Tuning an antibody against a HigA antitoxin

A lone tryptophan lies among the helices and short loops that form this site on a bacterial addiction module antidote protein of the HigA family. The binder is an antibody Fv. All structures and binding outcomes here come from computation, and none has been measured.

Target sequence: MPMKNSPHPGGFVLRQCIQPLGLTITDAAAALGVTRTTLSELVNEKRGVSPEMAVRLSKVFGGSAETWLVQQAHYDLAQVQADRIKLKRLVLTERQGD

Starting binder: VH: QVQLQESGPGLVKPSETLSLTCTVSGGSITSKGQYWGWIRQPPGKGLEWIGSILGPKFTNYNPSLKSRVTISVDTSKNQFSLKMNSMTAADTAVYYCARYTRYQDGGQFVPFGQNIDYWGQGTLVTVSS VL: QSALTQPPSVSGAPGQRVAISCTGSSAILEFGIKMHWYQQLPRTAPKLLIYGGSNRPSGVPDRFSGSQSGTSASLVITGLQPEDEADYFCQSGDFFGEEVVFGTGTKVTVL

Predicted complex (target, then binder):
């Protein structure tokens, strides 16, 4: 089952990358080659990690781009209330003679 | 070279608050890339992470303990502290202060793995009526 | 409790090889999160033994080695010595919770 408490990757970038290095948002944005507004929206969790941002994060802070994208996917899945989606599994083994 | 030393009471009554301090020598509590925190070990049992702090306000706590734990820093004394409310007998343990650091893989900063490279000696805290 | 499981004990004679497993959930290990290992000698604090899956800090003998594959990590002690009798703990981060997670611990006994 997915973890119940999946943090937004933007918050993770702030807490685990920017702050430990003593960077301002402006300095971190410059290092990532993005605008300050773009990075501010990410770390305030208003914007998700795109594939391009994942590559930038990987090059500047480390980890693989895939790991950054998987973190975003886990966050997105955690926002879905699966119990409110009521669907039936298709049954395929009993259709041979139809 | 970095040394960590716990100080505080060895005996705490049930429902009271534990207060421990860790004094850092041979290094600075403001060193970049370093988290400072607490781990405990009930006698004869395993290790449990309590939490960590980066600078004066960036804390991260074990979710099972978060409601009763506060970690703080006094940079002027090169110290950090643990406060744990509502102590019970289950909280009897050796409490370690610790420095957390990120390992480097190929000389690069790695954001997904912290290890503990320095441990204090540990201090036994007994919770008894 | 910890999400990382270790055998409670292993034993070996001097000179022999022992291995300690550390098994986590697929979510922790599947995403490339690296395992660290600690040695705790009797009545002492733990000490970092292996970091980043397989790296030894200065001063740790090369008879200690670590490896990691899939949902499992392993610490191997070759040429077992009487002074290796200790408790050994694995540790990882929790990528999604930003937590520090310890293994259940393994007591190594030298016969």
């Amino acid at each position: 089952m997915p973890m119940k408490n999946s943090p937004h990757p933007g918050g993770f970038v702030l807490r685990q990358c920017i702050q430990p290095l003593g960077l301002t948002i402006t300095d971190a944005a410059a290092a990532l080659g993005v605008t300050r507004t773009t990075l501010s929206e990410l770390v305030n969790e208003k914007r998700g990690v795109s594939p391009e941002m994942a590559v930038r994060l990987s090059k500047v802070f480390g980890g693989s781009a895939e790991t950054w994208l998987v973190q975003q996917a886990h966050y997105d899945l955690a926002q879905v209330q699966a119990d409110r989606i009521k669907l039936k599994r298709l049954v395929l083994t009993e259709r041979q003679g139809d | 070279q970095v040394q960590l030393q716990e100080s505080g009471p060895g005996l705490v009554k049930p429902s009271e608050t534990l207060s421990l301090t860790c004094t850092v020598s041979g290094g600075s509590i403001t060193s970049k890339g370093q988290y400072w925190g607490w781990i405990r070990q009930p006698p004869g049992k395993g290790l449990e992470w309590i939490g960590s702090i980066l600078g004066p306000k960036f804390t991260n706590y074990n979710p099972s303990l978060k409601s009763r734990v506060t970690i703080s820093v006094d940079t002027s004394k090169n110290q950090f502290s643990l406060k744990m409310n509502s102590m019970t007998a289950a909280d009897t343990a050796v409490y370690y202060c610790a420095r957390y650091t990120r390992y480097q893989d190929g000389g690069q900063f790695v954001p997904f793995g912290q290890n503990i490279d320095y441990w204090g000696q540990g201090t036994l805290v007994t919770v008894s009526s | 409790q910890s999400a990382l499981t270790q055998p409670p004990s292993v034993s070996g004679a001097p000179g022999q090889r022992v291995a300690i497993s550390c098994t986590g959930s697929s979510a922790i290990l599947e995403f490339g999160i690296k395992m660290h290992w600690y040695q705790q000698l009797p009545r002492t604090a733990p000490k970092l033994l292996i970091y980043g899956g397989s790296n030894r800090p200065s001063g740790v003998p090369d008879r200690f080695s670590g490896s990691q594959s899939g949902t499992s990590a392993s610490l191997v002690i070759t040429g077992l010595q009487p002074e290796d009798e200790a408790d050994y703990f694995c540790q990882s981060g929790d990528f999604f919770g930003e937590e520090v997670v310890f293994g259940t611990g393994t007591k190594v006994t030298v016969l």

Binder residues carry H: for the heavy chain or L: for the light chain, numbered sequentially along each. Unprefixed residues, including that tryptophan, Trp68, are the target's. Each step mutates the template, the best design so far, and is compared with it.

1. Does L:F95V raise, lower or preserve binding to the target? Prediction: preserves it. In CDR-L3, L:Phe95 rests against Thr67 and Gln71, whereas the smaller valine only grazes Gln71. The ring's packing here appears dispensable, but removing it gains nothing, so the template stays.

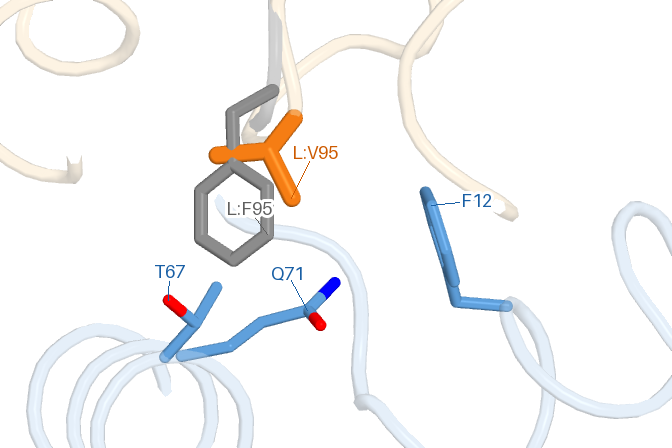
L:F95V near Phe12, Thr67 and Gln71, with the old side chain gray, the new one orange and target residues blue. Only one of the repeated predictions is pictured each time, with dashes for its possible hydrogen bonds; the discussion ignores those that don't recur across predictions.

2. With H:F58L/H:F112L, would the complex be more or less stable? Prediction: less stable. H:Phe58 in CDR-H2 lies against Gln19, while H:Phe112 in CDR-H3 contacts Phe12, Gly63, Thr67 and Trp68. The variant cannot be placed reliably on the target and is dropped. Leucine lacks an aromatic ring's broad face, but this step cannot show which loss matters.

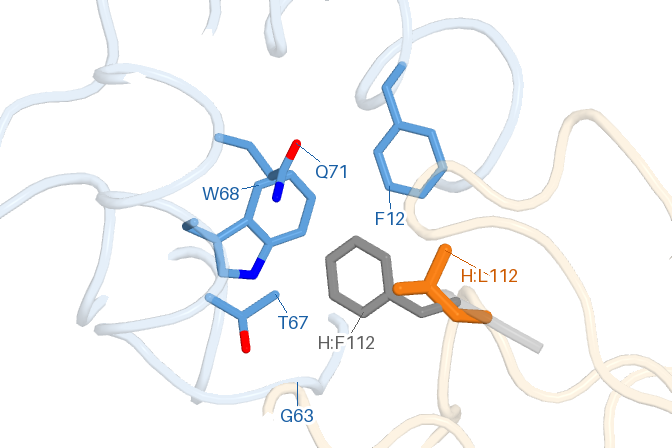
H:F112L with Phe12, Gly63, Thr67, Trp68 and Gln71.

3. Does H:K32L/L:E30I enhance binding? Prediction: yes, it does. In CDR-H1, H:Lys32 only brushes Pro20, while leucine settles against Leu21, a natural hydrophobic partner. Position L:30 in CDR-L1 makes no lasting contact either way. Elsewhere, H:Tyr35 gains a hydrogen bond to Gln16, L:Phe95 trades Thr67 for His74, and L:Phe96 reaches Ser6. Neither mutation can be credited alone, and both enter the template.

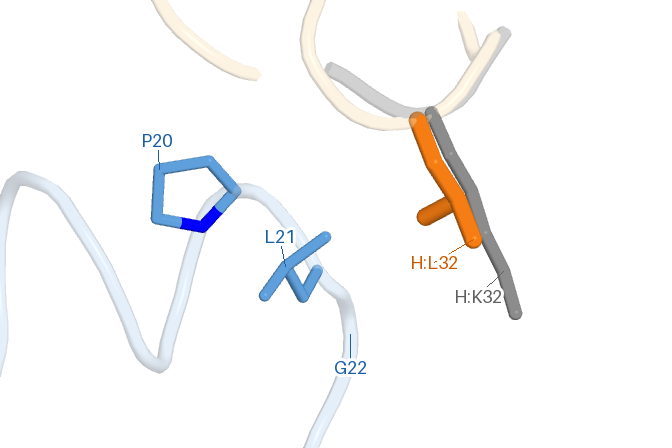
H:K32L beside Pro20, Leu21 and Gly22.

4. Does H:P111L weaken or strengthen the binder's grip? Prediction: weakens it. H:Pro111 in CDR-H3 nestles against Phe61, Gly62, Gly63 and Trp68. Leucine keeps Phe61 and reaches Cys17 but leaves the others, and L:Phe31 loses a backbone hydrogen bond to Thr67. Proline's compact ring and restricted backbone probably suit this spot, and it stays.

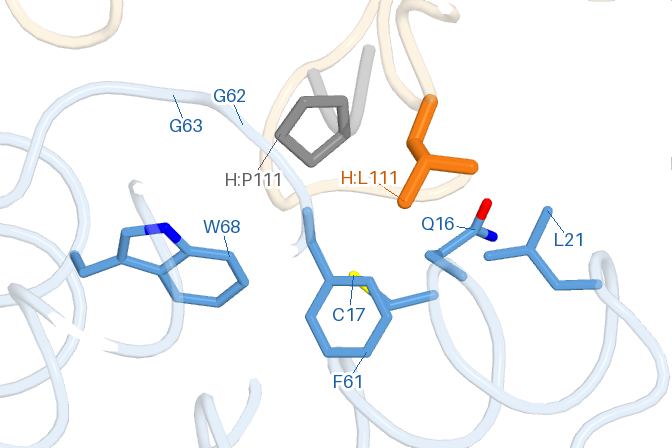
H:P111L among Cys17, Phe61, Gly62, Gly63 and Trp68.

5. Which way does H:L54V/H:V110N shift affinity? Prediction: upward. Shortening H:Leu54 in CDR-H2 keeps Pro20 and releases Gln19, while position H:110 in CDR-H3 moves from grazing Phe61 to grazing Gly63. H:Pro111 gains Cys17, and H:Gln114 replaces H:Arg102 in hydrogen bonding to Gln16, but H:Tyr35 loses its bond to the Arg15 backbone. These mixed changes offer no clear explanation. The pair joins the template.

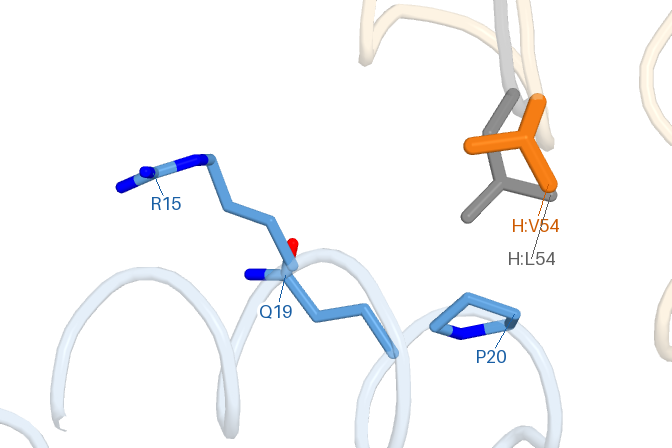
H:L54V near Arg15, Gln19 and Pro20.

6. Does H:R102M/H:F112P raise, lower or preserve binding? Prediction: lowers it greatly. In this template, H:Arg102 of CDR-H3 only skims Gln16, Cys17, Leu21 and Phe61, while H:Phe112 still occupies the patch around Trp68. The variant has no dependable modelled position and is discarded. Methionine removes a charged hydrogen-bond donor, and proline removes the aromatic ring and constrains the loop. Either could contribute.

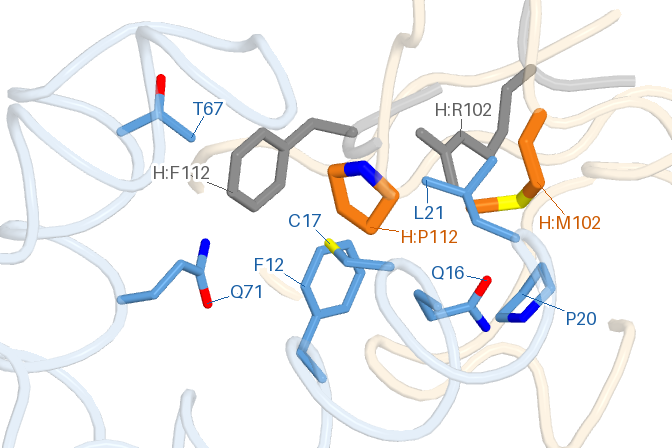
H:R102M/H:F112P with Phe12, Gln16, Cys17, Leu21, Thr67 and Gln71.

7. Would H:N110Y make the complex more or less stable? Prediction: about equally stable. Asparagine lightly touches Gly63, and the much larger tyrosine merely skims Phe61 and Gly63. Contacts elsewhere shift in both directions. This position seems too peripheral for extra bulk to help, so the template is unchanged.

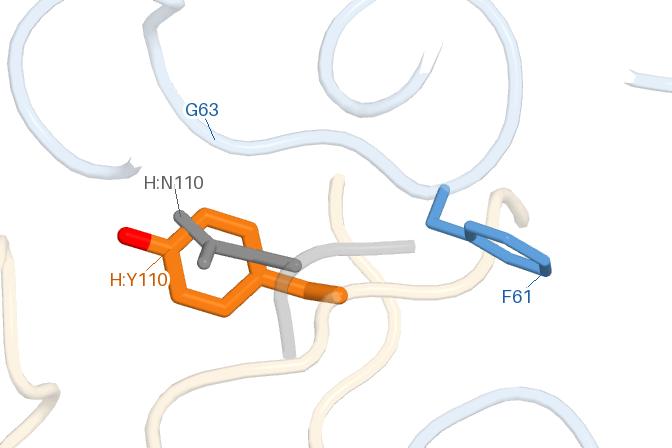
H:N110Y near Phe61 and Gly63.

8. Does H:P111I/L:G97N enhance binding? Prediction: no, it reduces binding. Isoleucine contacts Phe12, Gln16 and Cys17 and forms a backbone hydrogen bond with Phe61, but gives up proline's contacts with Gly62 and Trp68. In CDR-L3, position L:97 goes from brushing Pro7 and Phe12 to brushing Asn5. Losing Gly62 and Trp68 echoes step 4, although the light-chain mutation may share responsibility. Neither is kept.

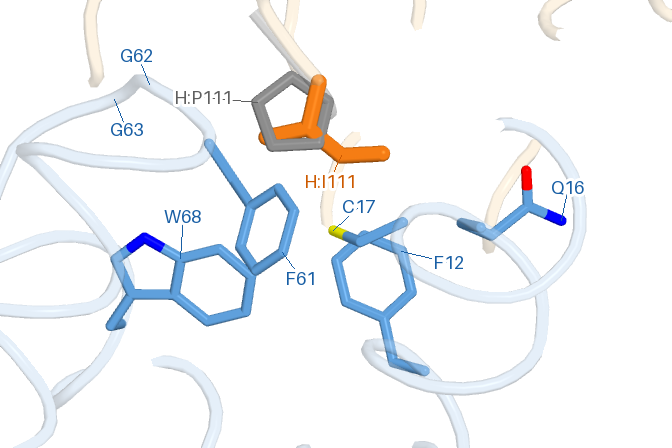
H:P111I among Phe12, Gln16, Cys17, Phe61, Gly62 and Trp68.

9. Does H:N110E weaken or strengthen the grip? Prediction: neither, it is essentially unchanged. Like asparagine, glutamate just grazes Gly63, and its charge finds no partner on the target. Hydrogen bonds around Gln16 rearrange without evident benefit. Asparagine remains at this apparently tolerant position.

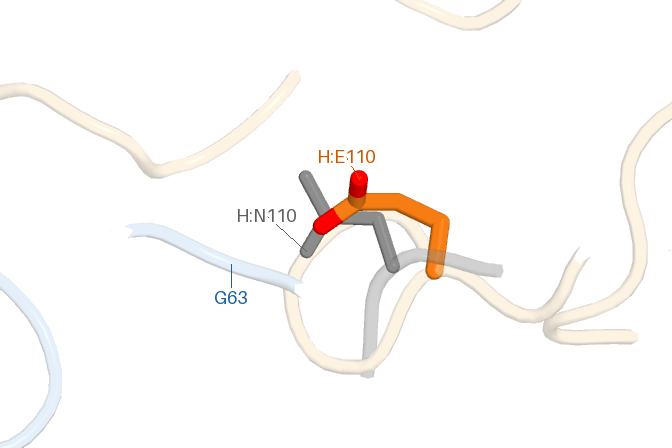
H:N110E beside Gly63.

10. In which direction does H:F58Y move affinity? Prediction: neither; affinity is likely unchanged. Both rings lie against Gln19, and the added hydroxyl makes no new bond to the target. The template keeps phenylalanine.

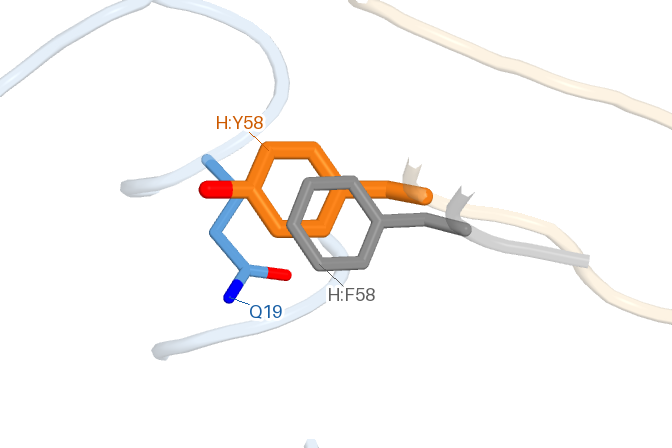
H:F58Y beside Gln19.

11. Does H:G33I raise, lower or preserve binding? Prediction: lowers it. H:Gly33 in CDR-H1 forms a backbone-to-backbone hydrogen bond with Pro20, which isoleucine reduces to a glancing touch. Having no side chain probably lets glycine approach closely or adopt the necessary backbone angles. New contacts with Gln16 and Leu21 elsewhere do not compensate, and glycine stays.

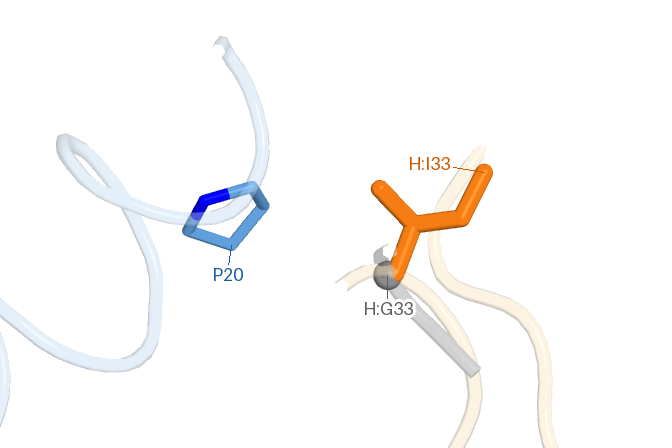
H:G33I near Pro20, with the old binder laid onto the new pose.

12. With H:F58S, would the complex be more or less stable? Prediction: about equally stable. Serine hardly reaches Gln19, while H:Phe109 picks up Cys17 and Leu21. The ring at H:58 seems optional, which points toward H:F112L as the likelier cause of the decline in step 2. The template stands.

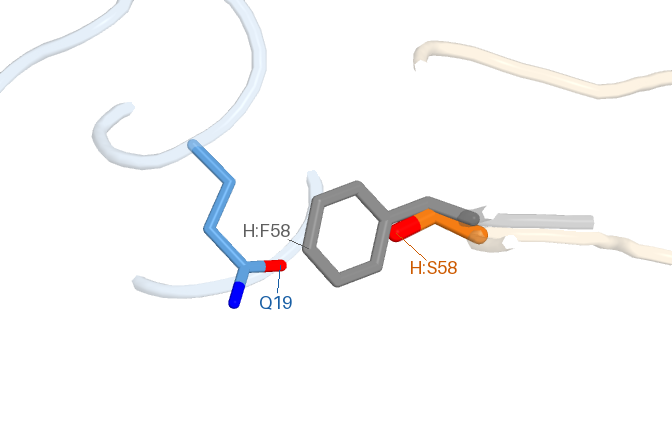
H:F58S near Gln19.

13. Does H:F112V enhance binding? Prediction: no, it reduces binding. Valine abandons Phe12, Gly63, Thr67 and Trp68 and only brushes Gln71. With this position changed alone, the inference is firmer: a small aliphatic side chain cannot cover the patch as the aromatic ring does. That also fits steps 2 and 6. H:Phe112 is retained.

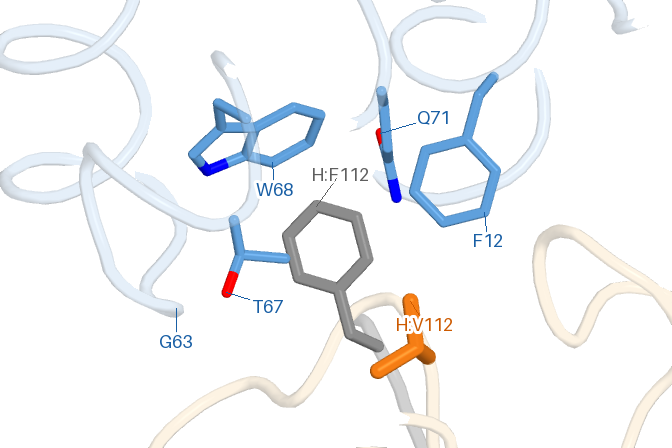
H:F112V with Phe12, Gly63, Thr67, Trp68 and Gln71.

14. Does L:G93L weaken or strengthen the grip? Prediction: strengthens it greatly. Neither residue at this CDR-L3 position makes sustained contact with the target. H:Arg102 regains its packing and hydrogen bond with Gln16, and H:Phe109 meets Leu21, but the same gains appear in step 11, so contacts alone do not explain the result. Leucine may brace the binder's loops from within. It enters the template.

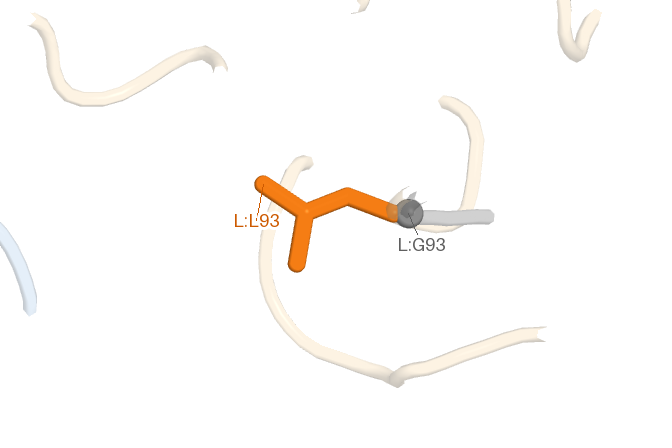
L:G93L, with no target residue close enough to be drawn.

15. Which way does H:G33R shift affinity? Prediction: downward. Arginine, like isoleucine, loses the backbone hydrogen bond to Pro20 and only skims that residue. Since a flexible charged side chain and a branched hydrophobic one have the same effect, the problem is probably having a side chain here at all. Glycine stays.

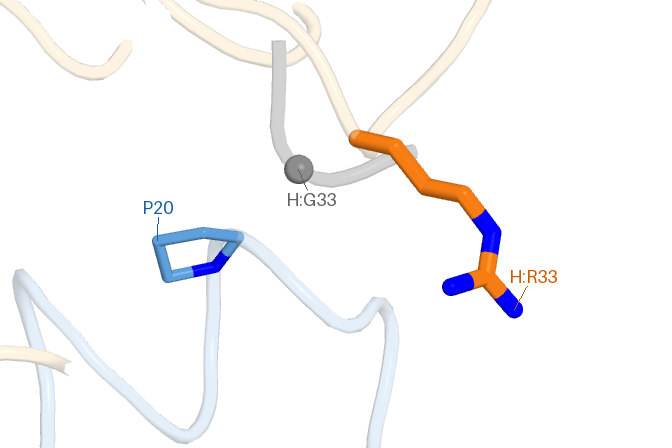
H:G33R near Pro20.

16. Does H:F109Y raise, lower or preserve binding? Prediction: raises it. H:Phe109 in CDR-H3 lies against Cys17 and Leu21. Tyrosine gives up Cys17, keeps Leu21 and adds a hydrogen bond to the Gln16 backbone, while L:Phe95 gains Met3. Unlike at H:58, the added hydroxyl appears to find a partner, which plausibly explains the gain. The mutation is kept.

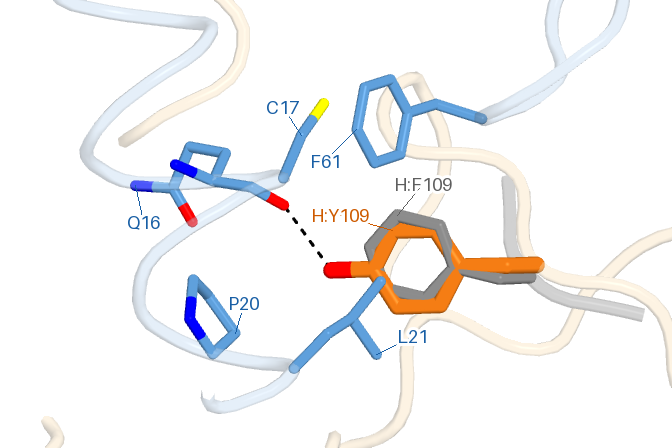
H:F109Y among Gln16, Cys17, Pro20, Leu21 and Phe61.

The best design combines H:K32L/H:L54V/H:F109Y/H:V110N with L:E30I/L:G93L. Its interface is modelled with confidence, and it is predicted to bind far better than the starting binder.

Final binder: VH: QVQLQESGPGLVKPSETLSLTCTVSGGSITSLGQYWGWIRQPPGKGLEWIGSIVGPKFTNYNPSLKSRVTISVDTSKNQFSLKMNSMTAADTAVYYCARYTRYQDGGQYNPFGQNIDYWGQGTLVTVSS VL: QSALTQPPSVSGAPGQRVAISCTGSSAILIFGIKMHWYQQLPRTAPKLLIYGGSNRPSGVPDRFSGSQSGTSASLVITGLQPEDEADYFCQSLDFFGEEVVFGTGTKVTVL

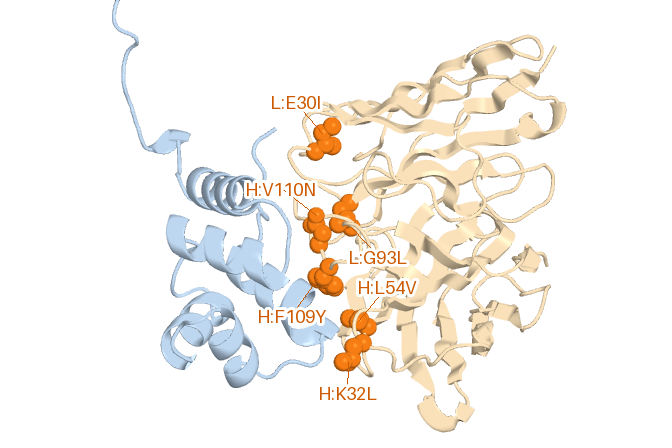
The final complex, with the target pale blue, the binder pale orange and side chains that differ from the start as orange spheres.

For this target, the predictions favor an aromatic ring at H:112 and a compact proline at H:111 against the patch around Phe12 and Trp68. They favor glycine at H:33 for its backbone bond to Pro20, and tyrosine at H:109 to cover Leu21 while bonding to the Gln16 backbone. Leucine at L:93 helps, apparently indirectly. Leucine at H:32 suits Leu21, though it is tested only in a pair.

The final model also surrounds Gln16 with hydrogen bonds from H:Tyr35, H:Arg102 and L:Glu98, the last forming a salt bridge with Arg15. None of these is tested alone. Positions H:58, H:110 and L:95 tolerate the single mutations tried without improving. The predictions argue against adding a side chain at H:33, putting a bulky aliphatic residue at H:111, or removing the aromatic ring at H:112.